Q: The target is a DUF6705 family protein from a Flavobacterium species, possibly just one domain of it, and the starting design is a 64-residue minibinder.

Target: MRIINFKNTLTILLFFTTVVSFSQTQPFIGTWEYQTGNSIFRVIITPNTSGHVESAPLMGRYFKVNINNGVETMEYSSDLAPLGSFLWEPGFYANIREGHPSLISGSLIDLTYPDPSKSKWGGFSITINTISCLTCPLTANWKVVRPSGLRLDNEPLDYNIPTSIVLTKQ

Starting design: NGNPKRVKIIFYLTKPDGTKEKVEIGIRNVTADLWKEVYEIAYILKRYYELRGYKVEVEIIEEN

How does the binder sit?

A: All structures and binding effects here come from computation, with nothing measured. The binder's second strand and following loop run along target residues Leu150 to Asp153, forming backbone hydrogen bonds through Gly26 and Arg28, while binder Arg6 and Arg28 make salt bridges with Asp153. The binder's helix lies across target Leu80, Ile109 and Trp121, with its Arg52 reaching target Leu80 and Pro82.

Q: How would you classify the effect of Ile44Trp/Leu45Val/Arg52Leu on affinity?

A: About neutral, by prediction, so the start remains the working design. In the helix, the larger Trp44 trades target Trp121 for Glu89, Gly91 and Leu111, while Val45 still touches target Pro116. Leu52 keeps target Pro82 but cannot hydrogen-bond to the Leu80 backbone. Gains and losses may cancel.

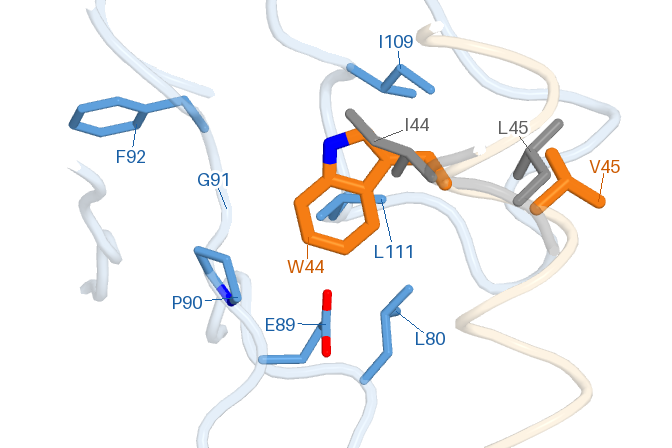
Ile44Trp and Leu45Val near target Leu80, Glu89, Ile109 and Leu111, with old side chains gray, new ones orange and target residues blue. These views use one predicted model apiece and draw its polar contacts as dashes; only those that persist from model to model count as bonds in the text.

Q: What does Ile27Tyr/Glu37Lys/Tyr48Phe do to the strength of the complex?

A: It is predicted to weaken it. On the strand, Tyr27 extends from target Leu150 to Arg151 and Leu152. In the helix, Lys37 reverses a charge and leaves target Leu150 to hydrogen-bond with Ser107, while Phe48 retains target Pro116. The contacts single out no culprit.

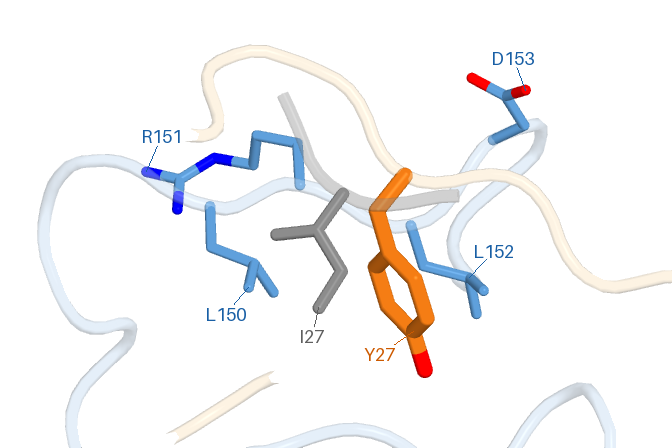
Ile27Tyr beside target Leu150, Arg151 and Leu152.

Q: Does Glu37Asp hurt or help binding?

A: It helps in the prediction and is carried into the working design. The shorter acid moves from target Leu150 to Trp121. Nearby, binder Glu40 gains a hydrogen bond to target His52 and contact with Trp121, and binder Arg47 reaches target Leu80. Trimming one carbon may let the helix settle better.

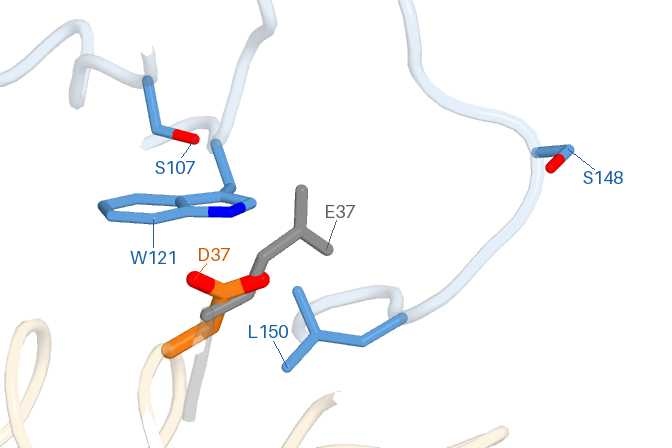
Glu37Asp among target Ser107, Trp121 and Leu150.

Q: With Arg6Met/Ile25Leu/Glu40Leu, would binding suffer?

A: Yes, it is expected to. Met6, on the first strand, gives up the salt bridge to target Asp153, and Leu25 keeps target Leu152 but loses Ser117. Leu40 cannot hydrogen-bond to target His52 and only grazes the surface. Either lost polar interaction could contribute.

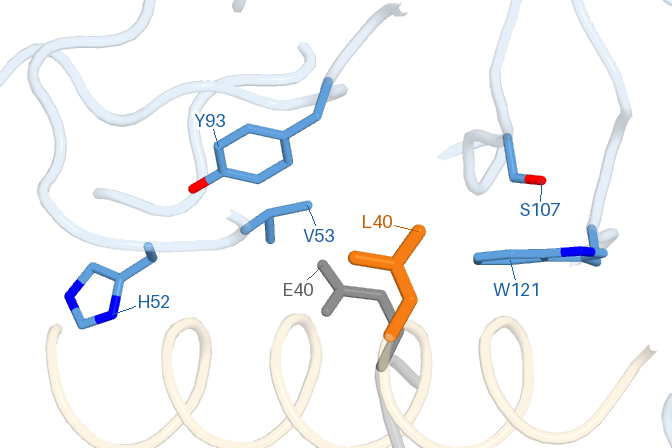
Glu40Leu near target His52, Val53, Tyr93 and Trp121.

Q: A colleague thinks Arg6Gly/Arg28Lys/Arg52Lys binds more poorly than the working design. Is that so?

A: Yes, far more poorly, as modelled. Gly6 has no side chain to reach target Asp153. Lys28 preserves its own salt bridge there but stops resting against target Arg151, and Lys52 loses the target's Leu80 backbone bond and Pro82. Lysine keeps arginine's charge but lacks its flat, hydrogen-bonding tip, which may matter here.

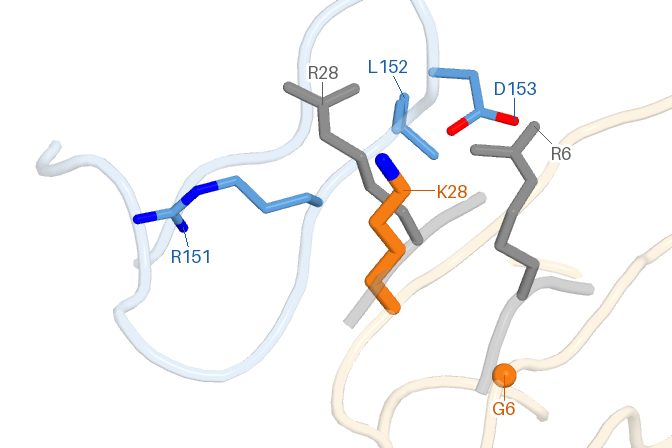
Arg28Lys and Arg6Gly by target Arg151, Leu152 and Asp153.

Q: Is Arg6Ser/Gly26Asn/Glu40Lys enhancing, neutral or detrimental?

A: Strongly detrimental, by prediction. Binder Arg6 and Gly26 normally engage target Asp153, and Glu40 engages target His52. This variant has no reliable modelled placement, so its contacts cannot explain the result.

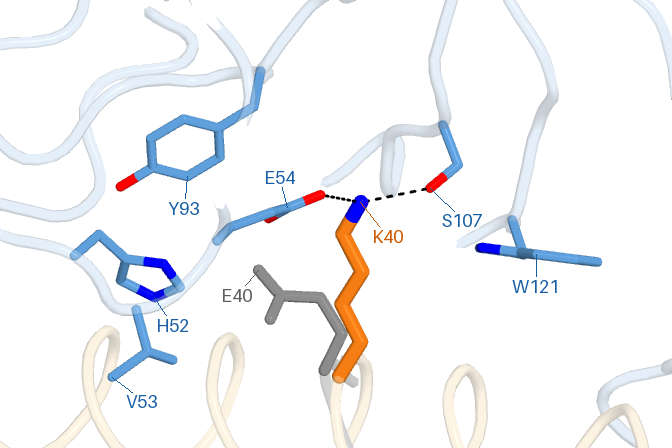
Glu40Lys with target His52, Val53, Tyr93 and Trp121.

Q: How does Asp37Gln affect the strength of the complex?

A: The modelled complex weakens. Longer and uncharged, Gln37 only brushes target Trp121, and binder Glu40 loses both that residue and its bond to target His52. Since glutamate also trails aspartate here, a short side chain seems to fit best.

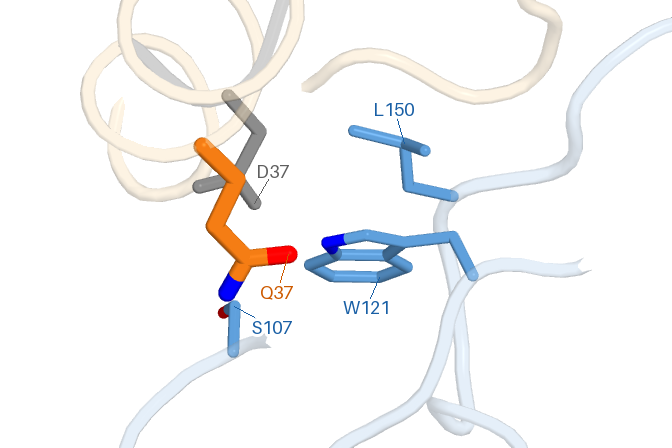
Asp37Gln near target Ser107, Trp121 and Leu150.

Q: Does Glu40Phe help or hurt?

A: It hurts predicted binding. The ring lies against target Tyr93, Ser107, Leu108 and Trp121, but the hydrogen bond to target His52 is gone. Added hydrophobic contact apparently does not replace that polar link.

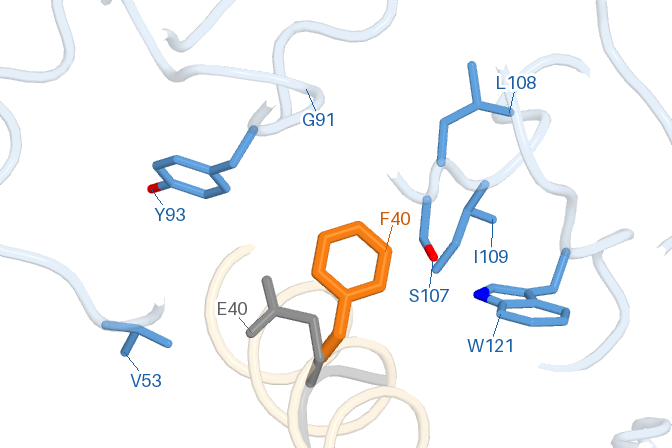
Glu40Phe among target Tyr93, Ser107, Leu108 and Trp121.

Q: Would binding suffer with Glu40Ala?

A: Yes, severely, in the prediction. The small methyl group touches target Val53, abandoning His52 and Trp121. Alanine offers neither glutamate's hydrogen bond nor phenylalanine's bulk, which may explain the larger drop.

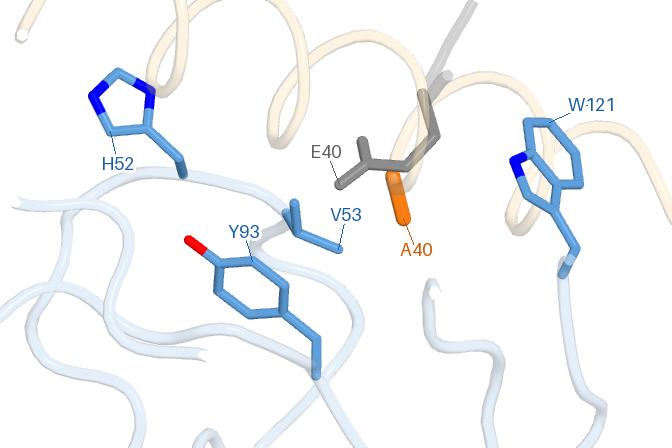
Glu40Ala near target His52, Val53 and Trp121.

Q: Is my colleague's view that Arg6Asn/Glu40Lys/Ile44Val trails the working design borne out?

A: Yes, its computed binding is much weaker. Asn6 has no lasting hold on target Asp153, and Lys40 hydrogen-bonds to target Ser107 instead of His52. Val44 still meets target Leu80 and Ile109, so the polar changes are the likelier causes, though neither is isolated.

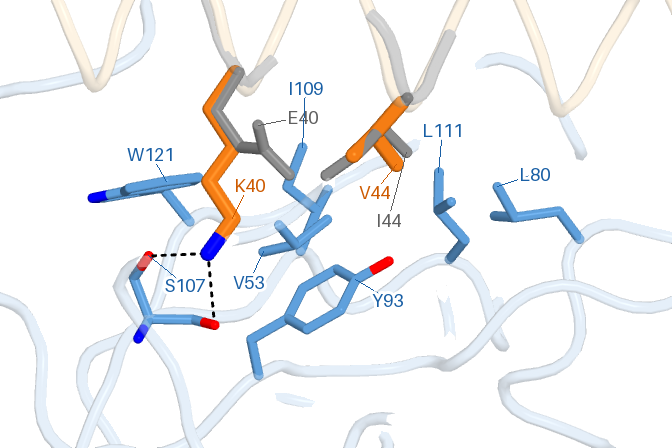
Glu40Lys and Ile44Val near target Leu80, Ser107, Ile109 and Trp121.

Q: How would you classify Arg52Ala?

A: As very detrimental to predicted affinity. Alanine loses the hydrogen bond to the target's Leu80 backbone and the contact with Pro82. Binder Ile44 and Arg47 also come off Leu80, suggesting that position 52 steadies the helix against this target loop.

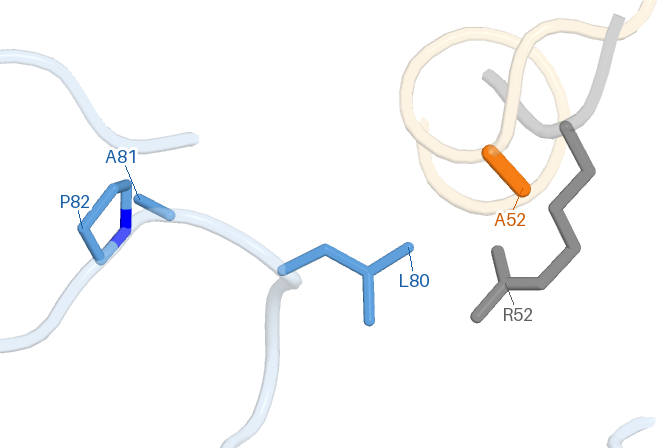
Arg52Ala beside target Leu80, Ala81 and Pro82.

Q: What does Arg28Met do to the complex?

A: It greatly weakens it in the prediction. Methionine keeps the backbone bond and side-chain contact with target Arg151 but cannot form the salt bridge to Asp153. Removing a positive charge near target Arg146 apparently does not compensate.

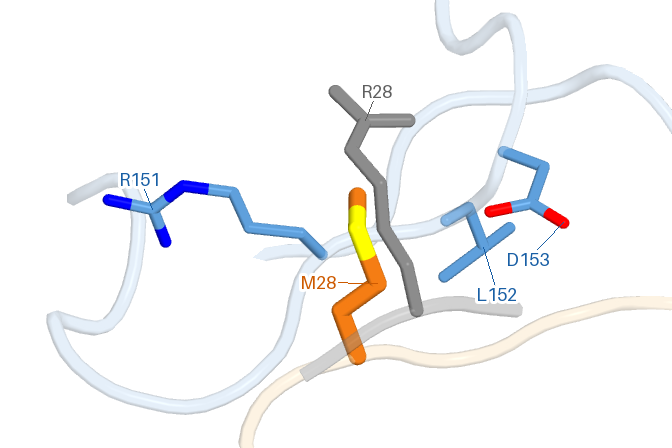
Arg28Met beside target Arg151 and Asp153.

Q: Does Arg6Tyr/Ile27Phe/Arg28Tyr hurt or help?

A: It is predicted to hurt badly. Both tyrosines hydrogen-bond to target Asp153, and Phe27 adds target Leu152 to its Leu150 contact. Neutral hydroxyls may be poor substitutes for salt bridges, though binder Glu40 also loses its bond to target His52.

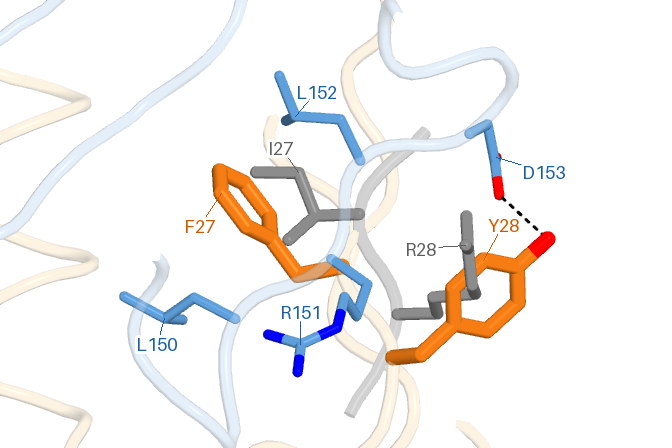
Arg28Tyr and Ile27Phe along target Leu150, Arg151, Leu152 and Asp153.

Q: If Arg52Lys is made alone, does binding suffer?

A: Yes, a large loss is predicted. Lysine makes no stable target contact, where arginine holds the target's Leu80 backbone and Pro82. Positive charge alone therefore seems insufficient.

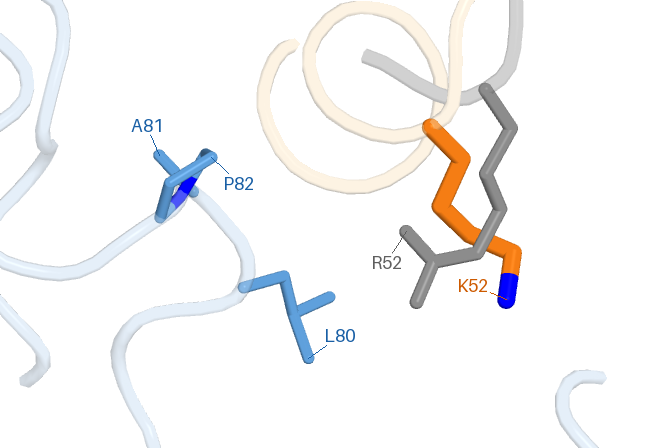
Arg52Lys near target Leu80, Ala81 and Pro82.

Q: My colleague expects Glu40Asp to bind more poorly than the working design. Do you agree?

A: Yes, the prediction is far poorer. Aspartate keeps the charge but loses the bond to target His52 and scarcely meets Trp121. It is probably too short, so the trimming that suits position 37 does not transfer to position 40.

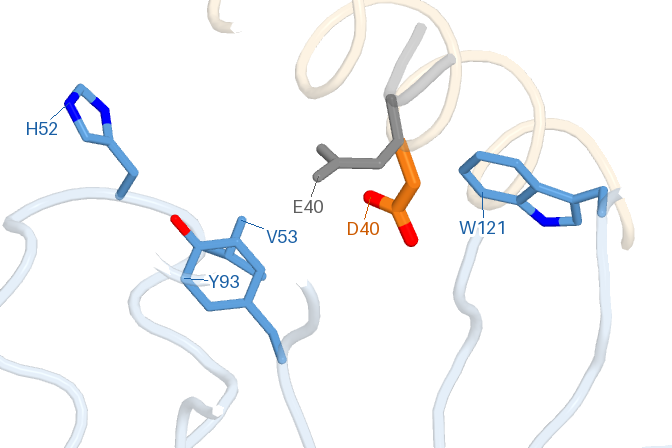
Glu40Asp near target His52, Tyr93 and Trp121.

Q: Is Ile27Tyr by itself enhancing, neutral or detrimental?

A: Detrimental, as computed. The ring again spreads from target Leu150 to Arg151 and Leu152, but binder Ile25 loses Leu152 and binder Arg28 loses its salt bridge to target Asp153. The extra bulk may displace its neighbours.

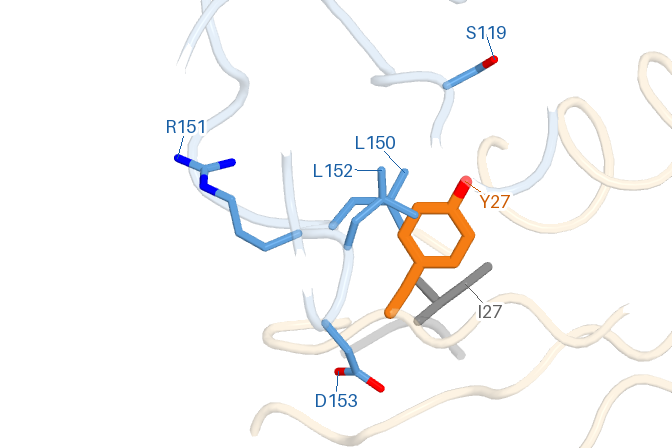
Ile27Tyr alongside target Leu150, Arg151, Leu152 and Asp153.

Q: What does Pro4Glu/Asn29Asp/Arg52His do to the strength of the complex?

A: It is predicted to strengthen it, and all three mutations join the working design. Loop position 4 stays clear of the target. Position 29, previously just skimming it, now makes a backbone hydrogen bond with target Leu150. Binder His52 keeps the target's Leu80 backbone bond and Pro82 while adding Ala81, plausibly because its flat ring can both donate a hydrogen bond and lie against the loop. The credit cannot be divided.

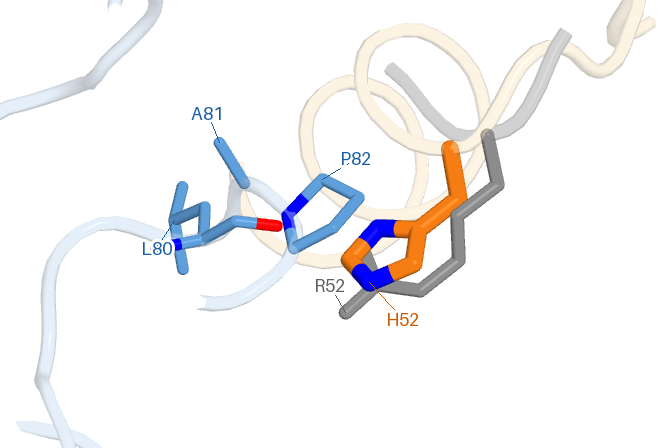
Arg52His beside target Leu80, Ala81 and Pro82.

Q: Does Ile9Leu/Leu45Phe/Ile61Val hurt or help?

A: It helps predicted binding, and all three are kept. Strand positions 9 and 61 have no steady target contact before or after. Phe45 adds target Ile109 to leucine's contact with Leu111, and binder Ile41 gains target Ile109 and Leu152, although binder Ile25 loses its contacts. Fuller hydrophobic packing is a plausible cause, but the strand mutations could act through the fold.

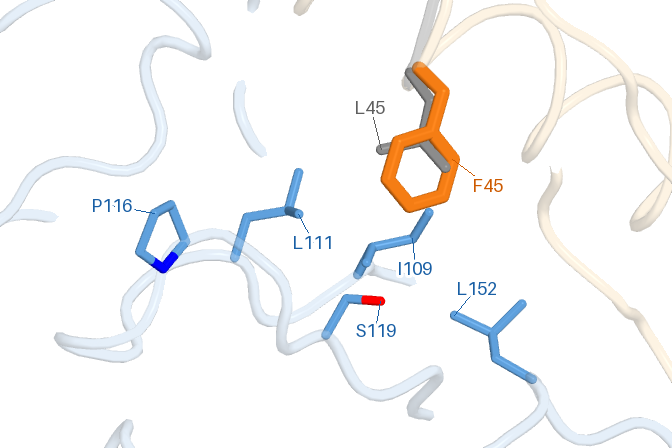
Leu45Phe among target Ile109, Leu111 and Leu152.

Q: Which design is best overall?

A: The one carrying Pro4Glu/Ile9Leu/Asn29Asp/Glu37Asp/Leu45Phe/Arg52His/Ile61Val. Its predicted binding is far better than the start's, and its interface is modelled with confidence.

Final design: NGNEKRVKLIFYLTKPDGTKEKVEIGIRDVTADLWKDVYEIAYIFKRYYELHGYKVEVEIVEEN

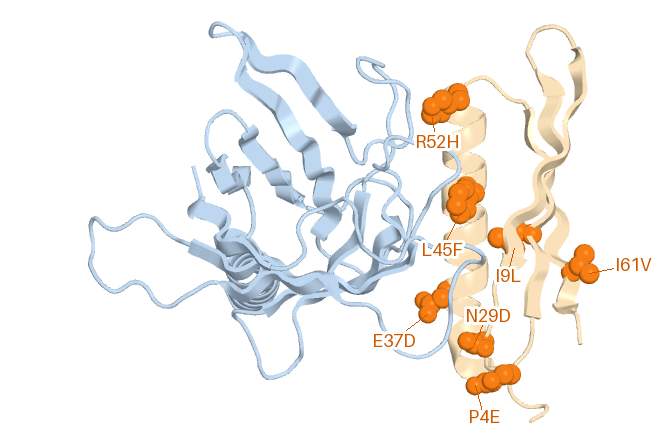
The whole final complex, with the target pale blue, the binder pale orange and side chains that differ from the start as orange spheres.

Q: What does this target want from a binder?

A: The predictions favor backbone pairing of binder Gly26, Arg28 and Asp29 with target Leu150 to Asp153, with compact isoleucine at 27. They favor arginine at 28, although its salt bridge is absent from the final model. Arg6 retains its bridge to target Asp153, but is only ever replaced alongside other mutations.

On the helix, they favor a short acid at 37 against target Trp121 and a glutamate at 40 long enough to reach target His52. Hydrophobic Ile41, Ile44, Phe45 and Leu51 cover the target patch around Leu80, Ile109, Leu111 and Trp121, while binder Tyr43 and Arg47 bond to target Glu89. Position 52 appears to need a side chain that rests on target Pro82, preferably also hydrogen-bonding to the Leu80 backbone, as histidine and arginine do.

The predictions disfavor tyrosine at 27, methionine at 28, longer side chains at 37, any tested replacement of Glu40, and alanine or lysine at 52. Neither preserving a charge nor touching more of the target ensures better predicted binding.